Ranked variants of a minibinder against a Paenibacillus YolD-like protein

The target is a YolD-like family protein from Paenibacillus, possibly a single domain of it.

Target sequence: MAAVPKPSKSKQTENIRPKLDEFTQEEIAEKLREAQESHKPIFISAWRREPFKGEVIELDGQTQRIHIRRGYDDTVKIPFKDILKVDDPGE

Starting minibinder sequence: SNRRASRVQRELVRYARRGGNAELVALIVSLIERARAGERGLVEAKLFATVFIRKLFGKGTPEARRAERILRRAIRAIRENQREEAAAAQ

Co-folded model of the target and the binder:
């Protein structure tokens, strides 16, 4: 089964940003805002990145990026337009 | 159209002249221009401008509600312009 994860990872990191309809974009935005307000962790799928779990600590309008803390001293900043899906943690 | 876009621009200018937050106006304008260029622009502009408004004035305050109304009108005007442009391209 070693080959399956790599092809899936490669497709998820394809060179073309997936196009999302406006309803899906609104759903993502709402989930991010709610996650910041609730301080609850979320599971994030983003273009060209491994999916990961973290807490939304800032919605930064100066850079249009979402700041997500994955652990102590481990914060990533992801452009909103790269986010494909937001799920509950534990999937 | 130009008429709707001009109305929103005039409202933003009036807001700034009445002692409104000029940084907020500049942010909204910048997000609107990026929205015109990007795949997710209007949703992105709505999200980040709303967050900024609520941080600046406090959620639910009269100041925040007024700024959010201006934002909604700006987004509506952009969507109407986009629909008109799409119709003209048919």
């Amino acid at each position: 089964m070693a080959a399956v994860p790599k092809p899936s990872k490669s497709k998820q990191t394809e060179n073309i940003r997936p196009k999302l309809d406006e309803f899906t974009q609104e759903e993502i935005a709402e989930k991010l805002r709610e996650a910041q307000e609730s301080h609850k962790p979320i599971f994030i799928s983003a273009w060209r990145r491994e999916p990961f779990k973290g807490e939304v600590i800032e919605l930064d309008g100066q850079t249009q990026r979402i700041h997500i803390r994955r652990g102590y001293d481990d914060t990533v900043k992801i452009p909103f337009k790269d986010i494909l899906k937001v799920d509950d943690p534990g999937e | 159209s130009n008429r709707r876009a001009s109305r929103v621009q005039r409202e933003l200018v009036r807001y700034a002249r009445r002692g409104g937050n000029a940084e907020l106006v500049a942010l909204i304008v910048s997000l609107i221009e990026r929205a015109r260029a990007g795949e997710r622009g209007l949703v992105e502009a709505k999200l980040f401008a709303t967050v900024f408004i609520r941080k600046l004035f406090g959620k639910g305050t009269p100041e925040a509600r007024r700024a959010e109304r201006i934002l909604r009108r700006a987004i509506r005007a952009i969507r109407e312009n986009q629909r008109e442009e799409a119709a003209a391209a048919q």

All structures and binding outcomes here are computational predictions, not experimental measurements.

The first design carries L27D and ranks far better than the starting sequence. Leu27, in the binder's second helix, has no steady contact with the target, whereas Asp27 forms a hydrogen bond to Gln62 in a target loop. A carboxylate can accept a hydrogen bond from a glutamine amide and a leucine side chain cannot, which probably contributes to the gain. Other contacts shift too: binder Arg40 trades a hydrogen bond to the backbone of target Lys81 for one to Gln64, binder Val43 reaches target Glu22, and binder Arg79 loses its salt bridge to target Glu26. This becomes the working design.

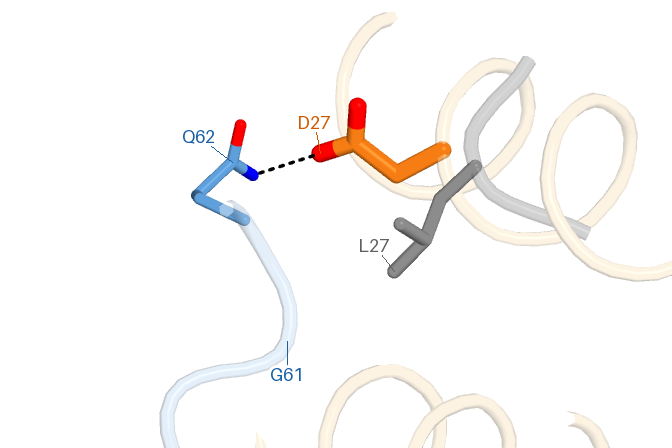
L27D beside target Gly61 and Gln62, with the old side chain in gray, the new one in orange and target residues in blue. Throughout, dashed lines are the polar contacts of just the one model drawn; only those that persist from model to model count as bonds in the text.

With L24I, also in the second helix, the ranking stays about level. Neither leucine nor isoleucine makes steady contact with the target here, so exchanging these similar hydrophobic residues plausibly matters little. Binder Val43 loses touch with target Phe80 at no evident cost. The working design keeps Leu24.

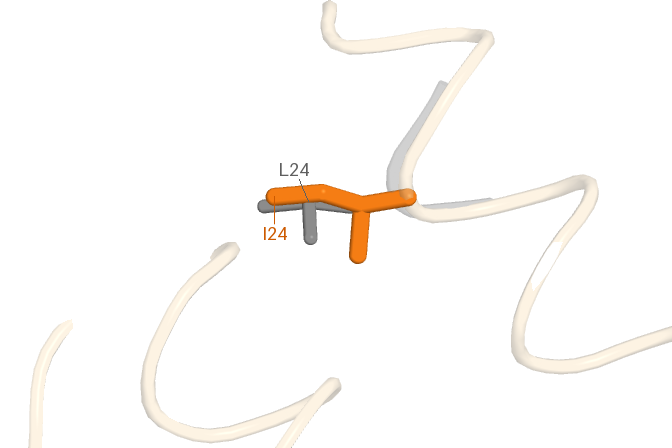
L24I, with no target residue near enough to be drawn.

R54E, in the third helix, is predicted to bind better. Binder Arg54 forms a salt bridge with target Glu37 but also sits close to the positive charge of target Arg33. Glu54 gives up that bridge and pairs with Arg33, and binder Leu47 now rests against Arg33 as well. Turning a repulsion into an attraction appears to be worth more than the lost pairing. Glu54 joins Asp27 in the working design.

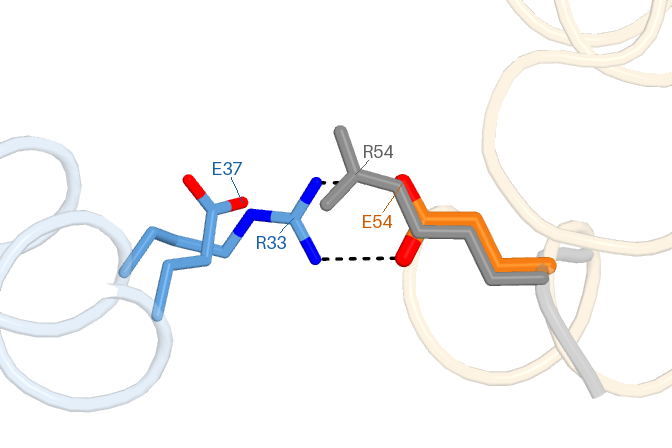
R54E with target Arg33 and Glu37.

The calculation strongly disfavors E44M/F52L/E54Q, a set of mutations in the third helix. Met44 lies against target Gln64 and Phe80 much as Glu44 does, but Leu52 lacks the contact that Phe52 makes with target Gly61. The neutral Gln54 loses the salt bridge to target Arg33 and only grazes Glu37. Contacts also rearrange around binder Leu31, Arg34, Arg40 and Val43. The missing charge pair is a reasonable suspect, although this design cannot separate the three mutations. None is carried forward.

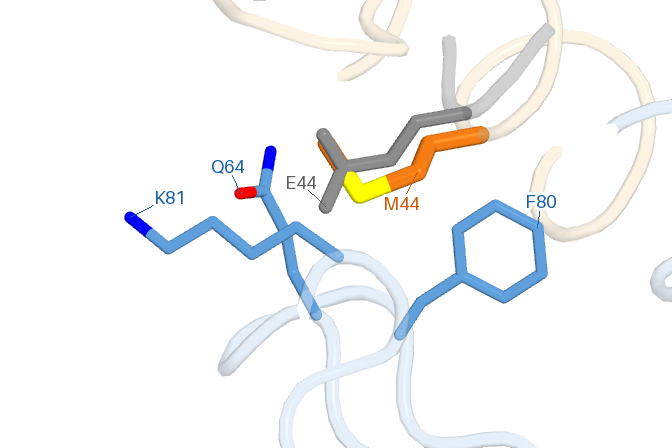
E44M with target Gln64, Phe80 and Lys81.

L47R makes the binder far less likely to bind, by the model. Leu47, in the third helix, nestles against target Ala29, Arg33 and Phe80, and with arginine there the model cannot place the binder reliably. The likely difficulty is that a long, positively charged side chain enters a largely nonpolar site that already has an arginine at its edge. Leu47 stays.

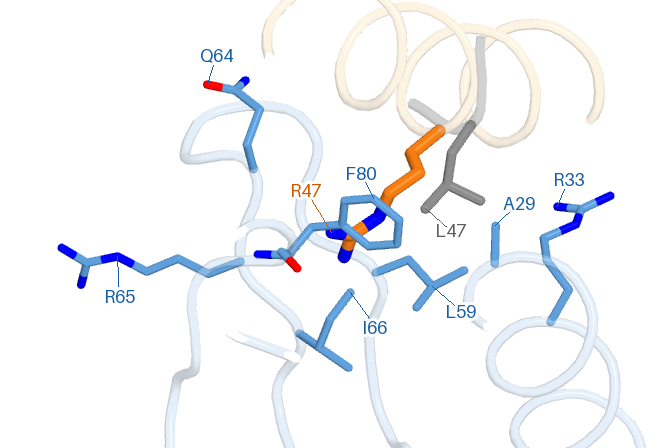
L47R laid onto the earlier design's pose, among target residues including Ala29, Arg33, Leu59, Ile66 and Phe80.

D27L, which restores the starting residue, ranks far worse than the working design. The hydrogen bond to target Gln62 disappears, and leucine finds no steady partner. Binder Leu31, Val43 and Phe52 also lose their respective contacts with target Gln64, Phe80 and Gly61, although binder Arg79 regains its bridge to target Glu26. This mirrors the first design and suggests that Asp27 helps seat the surrounding interface, so it is retained.

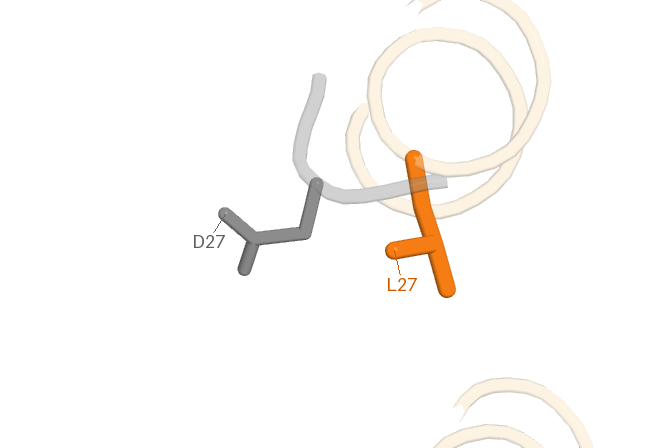
D27L with the old binder laid onto the new pose and no target residue close enough to be drawn.

The design with F48Q/E54W/K59H is predicted to bind far worse. In the working design, Phe48 of the third helix lies among target Leu59, Asp60, Gly61, Gln64, Ile66 and Phe80. Binder Glu54 pairs with target Arg33, and the binder's loop residue Lys59 pairs with target Glu37 while lying near Arg33. The variant has no dependable pose from which to read new contacts. It removes a well-surrounded aromatic ring and both charges together, so the loss cannot be assigned to one mutation, and all are dropped.

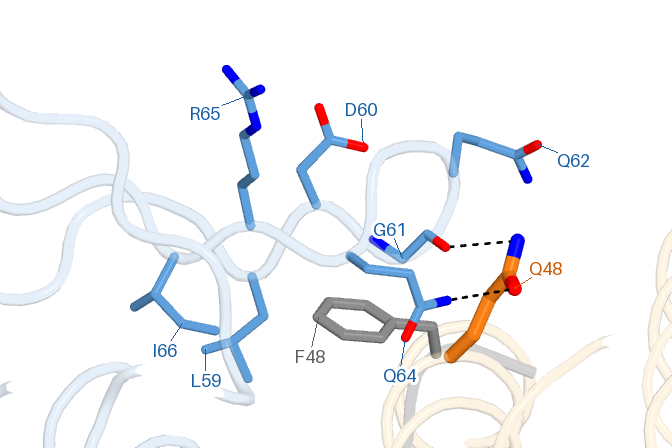
F48Q with target Leu59, Asp60, Gly61, Gln62, Gln64, Arg65 and Ile66.

E44T leaves the prediction essentially unchanged. Threonine touches target Gln64 and Phe80 just as glutamate does, which suggests that this contact needs neither a negative charge nor a long side chain. The working design is left as it is.

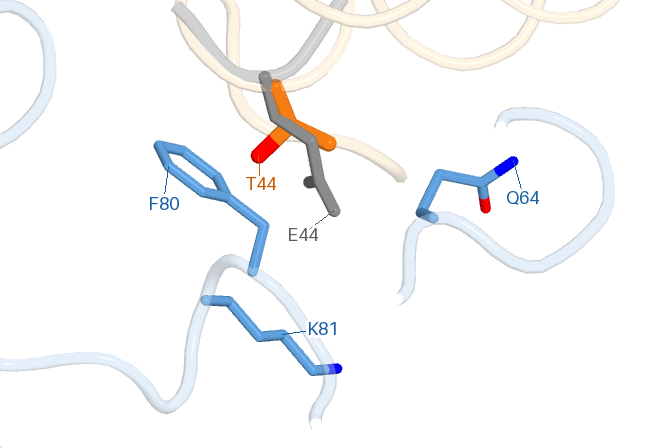
E44T beside target Gln64, Phe80 and Lys81.

R40L/V43R/E44Q is expected to hurt binding substantially. In the loop before the binder's third helix, Leu40 loses the hydrogen bond that Arg40 makes to target Gln64 and only brushes that residue. Binder Val43 sits against target Glu22, Gln25, Glu26 and Phe80, while Arg43 forms salt bridges to both glutamates but leaves Phe80. Gln44 keeps the contacts of Glu44 and adds a hydrogen bond to the backbone of target Lys81. Elsewhere, binder Lys59 no longer rests against target Glu37.

The added polar contacts look attractive individually, yet the design as a whole ranks much lower. Arginine may be too bulky for position 43, but no mutation is isolated here, and none is kept.

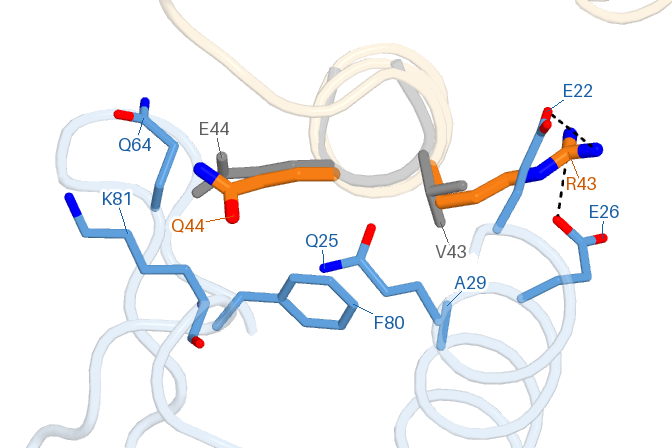
V43R and E44Q with target residues including Glu22, Gln25, Glu26, Gln64, Phe80 and Lys81.

F52L alone is neither favored nor disfavored by the calculation. This time leucine preserves the contact with target Gly61, although binder Lys59 fits less closely against target Glu37. An aromatic ring seems unnecessary at position 52, so the large loss with E44M/F52L/E54Q more likely comes from the other mutations or from the combination. Phe52 remains in the working design.

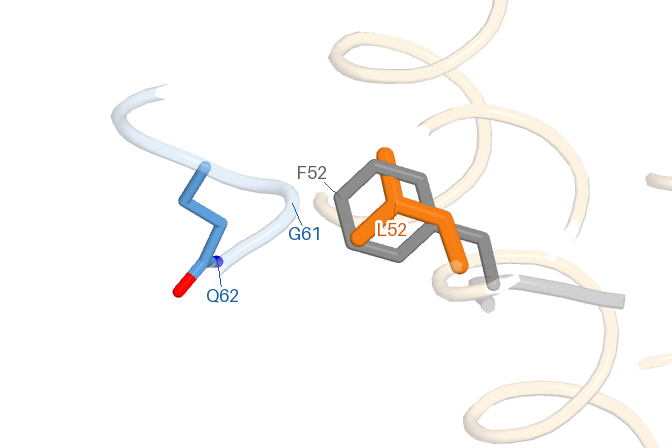
F52L next to target Gly61 and Gln62.

With V43Y, the design ranks far worse. Tyrosine still meets Glu22, Gln25 and Glu26 on the target helix but lacks valine's contact with target Phe80. That alone is a weak explanation, because the same contact vanishes without penalty in the L24I design. More plausibly, the large ring fits poorly where the binder and target helices meet, which would also suit the result for the design containing Arg43. Val43 is kept.

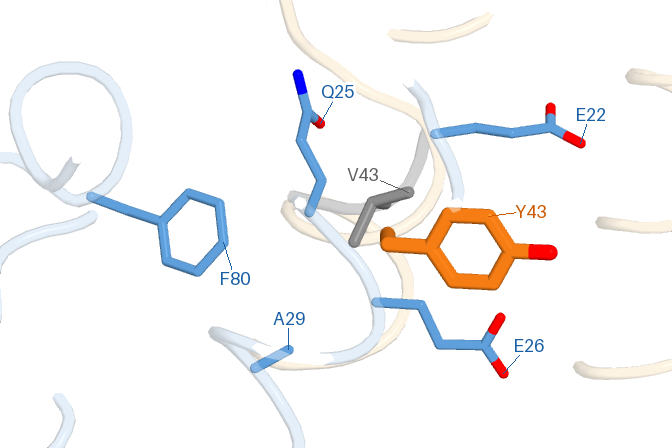
V43Y with target Glu22, Gln25, Glu26, Ala29 and Phe80.

R79G, in the fourth helix, is about as likely to bind as the working design, by the model. Arg79 forms a salt bridge with target Glu22, and glycine makes no steady contact. The bridge apparently contributes little, as is common for charge pairs that compete with water. The mutation is not adopted.

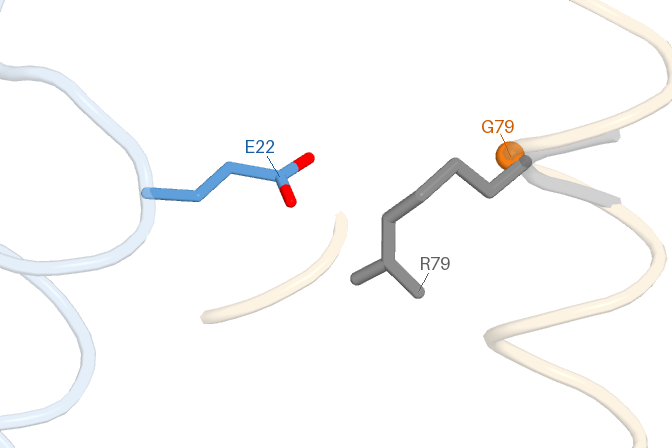
R79G and target Glu22.

L31Y/F48I/F52Y is strongly disfavored by the calculation. Before the change, Leu31 in the binder's second helix touches target Gln64, Phe48 occupies the patch around target Leu59, Ile66 and Phe80, and Phe52 meets target Gly61. Afterwards the model finds no convincing arrangement of the complex. Isoleucine is hydrophobic but may not replace a broad, flat ring, and the tyrosines could also crowd the target loop. These possibilities cannot be told apart, and the working design is unchanged.

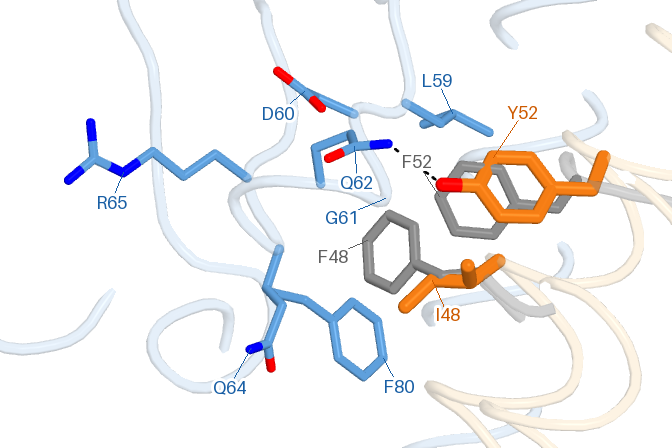
F48I and F52Y with target residues including Leu59, Gly61, Gln62, Gln64 and Phe80.

E33D/R40I/E44T ranks better than the working design. Position 33, in the second helix, has no steady target contact with either acidic residue. Ile40 gives up the hydrogen bond and close fit of Arg40 with target Gln64, while Thr44 maintains the contacts with target Gln64 and Phe80. Nearby, binder Arg34 now forms a hydrogen bond to Gln64, and binder Lys46 settles against target Glu26.

Since E44T alone makes no clear difference, the gain presumably involves the other mutations or the combination, but the contacts do not say how. All three enter the working design.

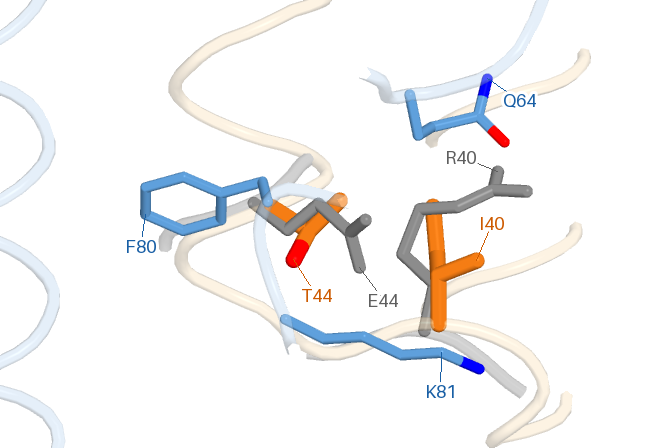
E44T and R40I with target Gln64, Phe80 and Lys81.

For L47W, the model predicts far worse binding. Tryptophan still touches target Ala29 and Arg33 but loses leucine's contact with Phe80, and binder Lys46 no longer lies snugly against target Glu26. The indole is probably too large for this site. Taken with L47R, the result suggests that position 47 needs moderate size as well as nonpolar character, and leucine is retained.

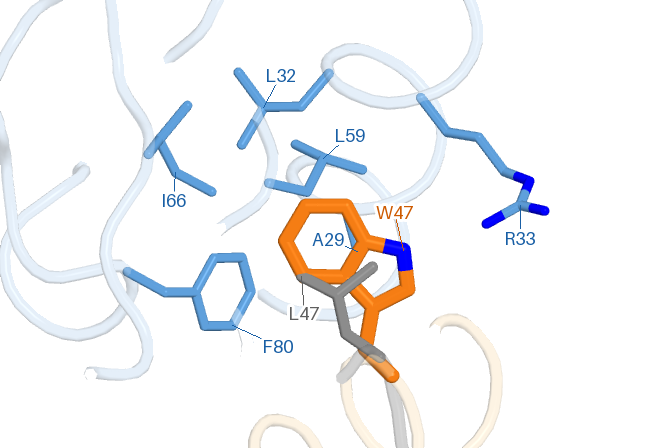
L47W among target Ala29, Leu32, Arg33, Leu59, Ile66 and Phe80.

F48Q on its own leaves the design far less likely to bind, by the model. Phe48 spans the target's hydrophobic Leu59, Ile66 and Phe80 and the adjoining Asp60, Gly61 and Gln64, whereas the glutamine variant cannot be positioned with confidence. A polar amide is presumably a poor substitute for the ring on this surface. The mutation could be enough to explain the result for F48Q/E54W/K59H, though that does not show the other two to be harmless. Phe48 stays.

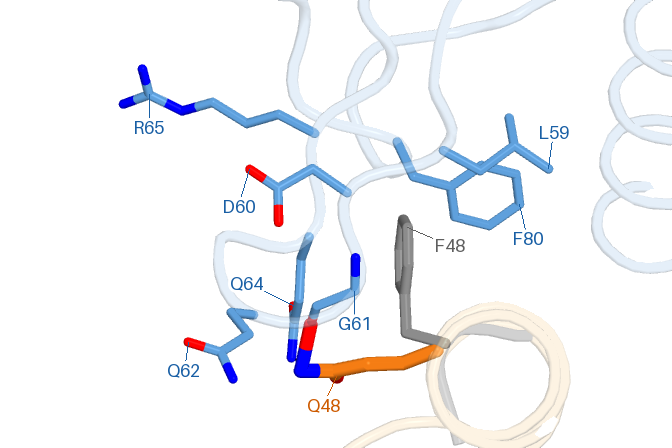
F48Q with target residues including Leu59, Asp60, Gly61, Gln64 and Phe80.

V43A ranks about even with the working design. Alanine keeps the contacts with target Gln25 and Glu26 but falls short of Glu22 and Phe80, while binder Leu42 picks up a contact with Glu22. Set beside V43Y, this supports the idea that position 43 is more sensitive to added bulk than to losing Phe80. With no clear gain, the working design keeps valine.

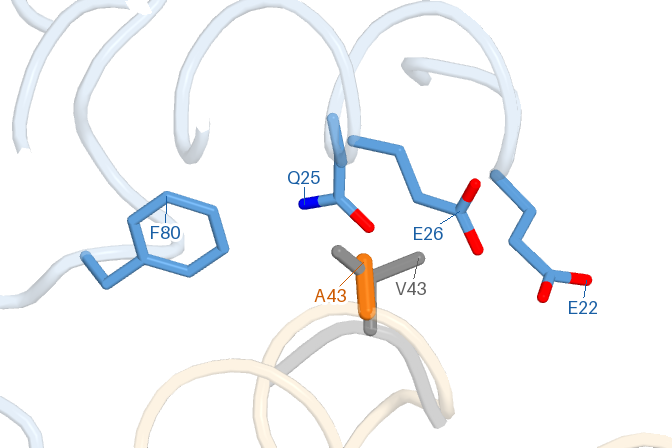
V43A beside target Glu22, Gln25, Glu26 and Phe80.

For L31M/F48I/E54K, predicted binding is far worse. The original residues contact target Gln64, the patch around target Leu59 and Ile66, and target Arg33, respectively, and the variant yields no trustworthy pose. Lys54 would return a positive charge to the neighborhood of Arg33, and Ile48 removes the aromatic ring. Both designs containing F48I rank poorly, but each has other mutations, so its share remains uncertain. The set is not carried forward.

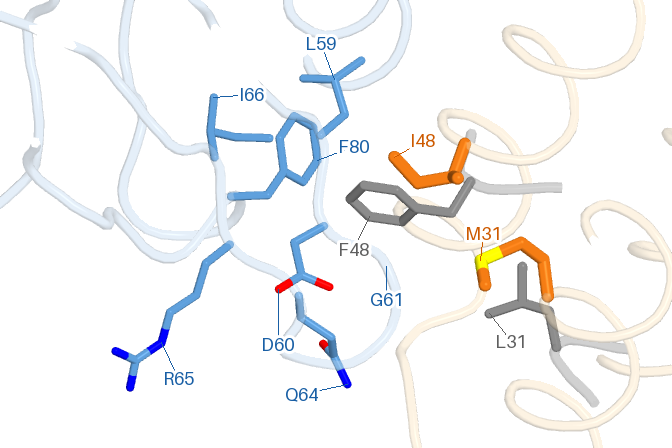
F48I and L31M with target residues including Leu59, Gly61, Gln64, Ile66 and Phe80.

R34L, in the second helix, is expected neither to help nor to hurt. Arg34 forms a hydrogen bond to target Gln64, which leucine only skims. That bond therefore seems dispensable and is unlikely to be the sole reason for the gain with E33D/R40I/E44T. Arg34 is left in place.

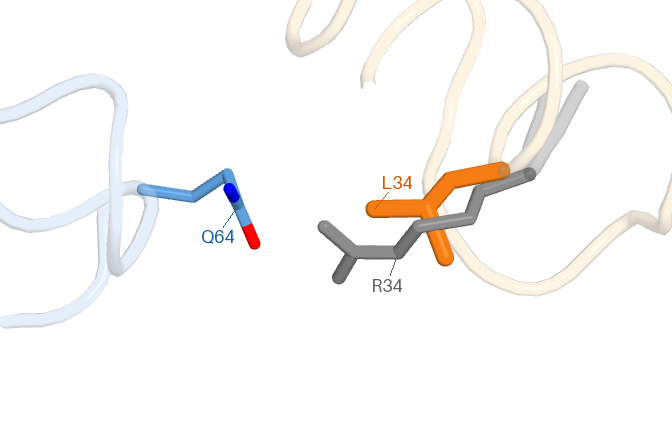
R34L next to target Gln64.

The best design overall is the working design carrying L27D/E33D/R40I/E44T/R54E. It ranks far better than the start, and its interface is predicted with confidence.

Final sequence: SNRRASRVQRELVRYARRGGNAELVADIVSLIDRARAGEIGLVTAKLFATVFIEKLFGKGTPEARRAERILRRAIRAIRENQREEAAAAQ

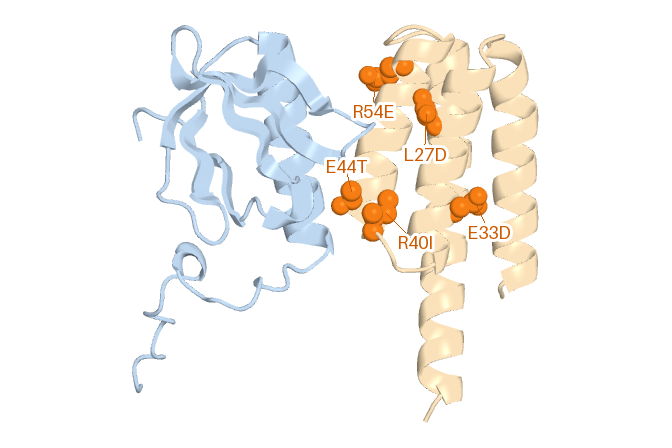
The whole final complex, with the target in pale blue, the binder in pale orange and side chains that differ from the start as orange spheres.

Against this target, the predictions favor a hydrophobic center on the binder's third helix. Position 48 does best with phenylalanine, lying over target Leu59, Ile66, Phe80 and the loop around Gly61. Position 47 does best with a medium-sized nonpolar residue, leucine, between target Ala29, Arg33 and Phe80. Position 43 suits a small side chain, valine or alanine, against target Gln25 and Glu26.

Around that center, the calculation favors aspartate at binder position 27 as a hydrogen-bond partner for target Gln62, and glutamate at 54 opposite target Arg33. Binder Asp33, Ile40 and Thr44 are favored as a group. Positions 24, 34, 44, 52 and 79 each tolerate the single mutation tried, even where it removes a hydrogen bond or salt bridge.

The predictions argue against replacing Phe48 with a polar residue such as glutamine, putting arginine or tryptophan at 47, adding bulk at 43, leaving leucine at 27, or placing a positive charge at 54. They favor preserving the fit of the central side chains over adding polar contacts around them.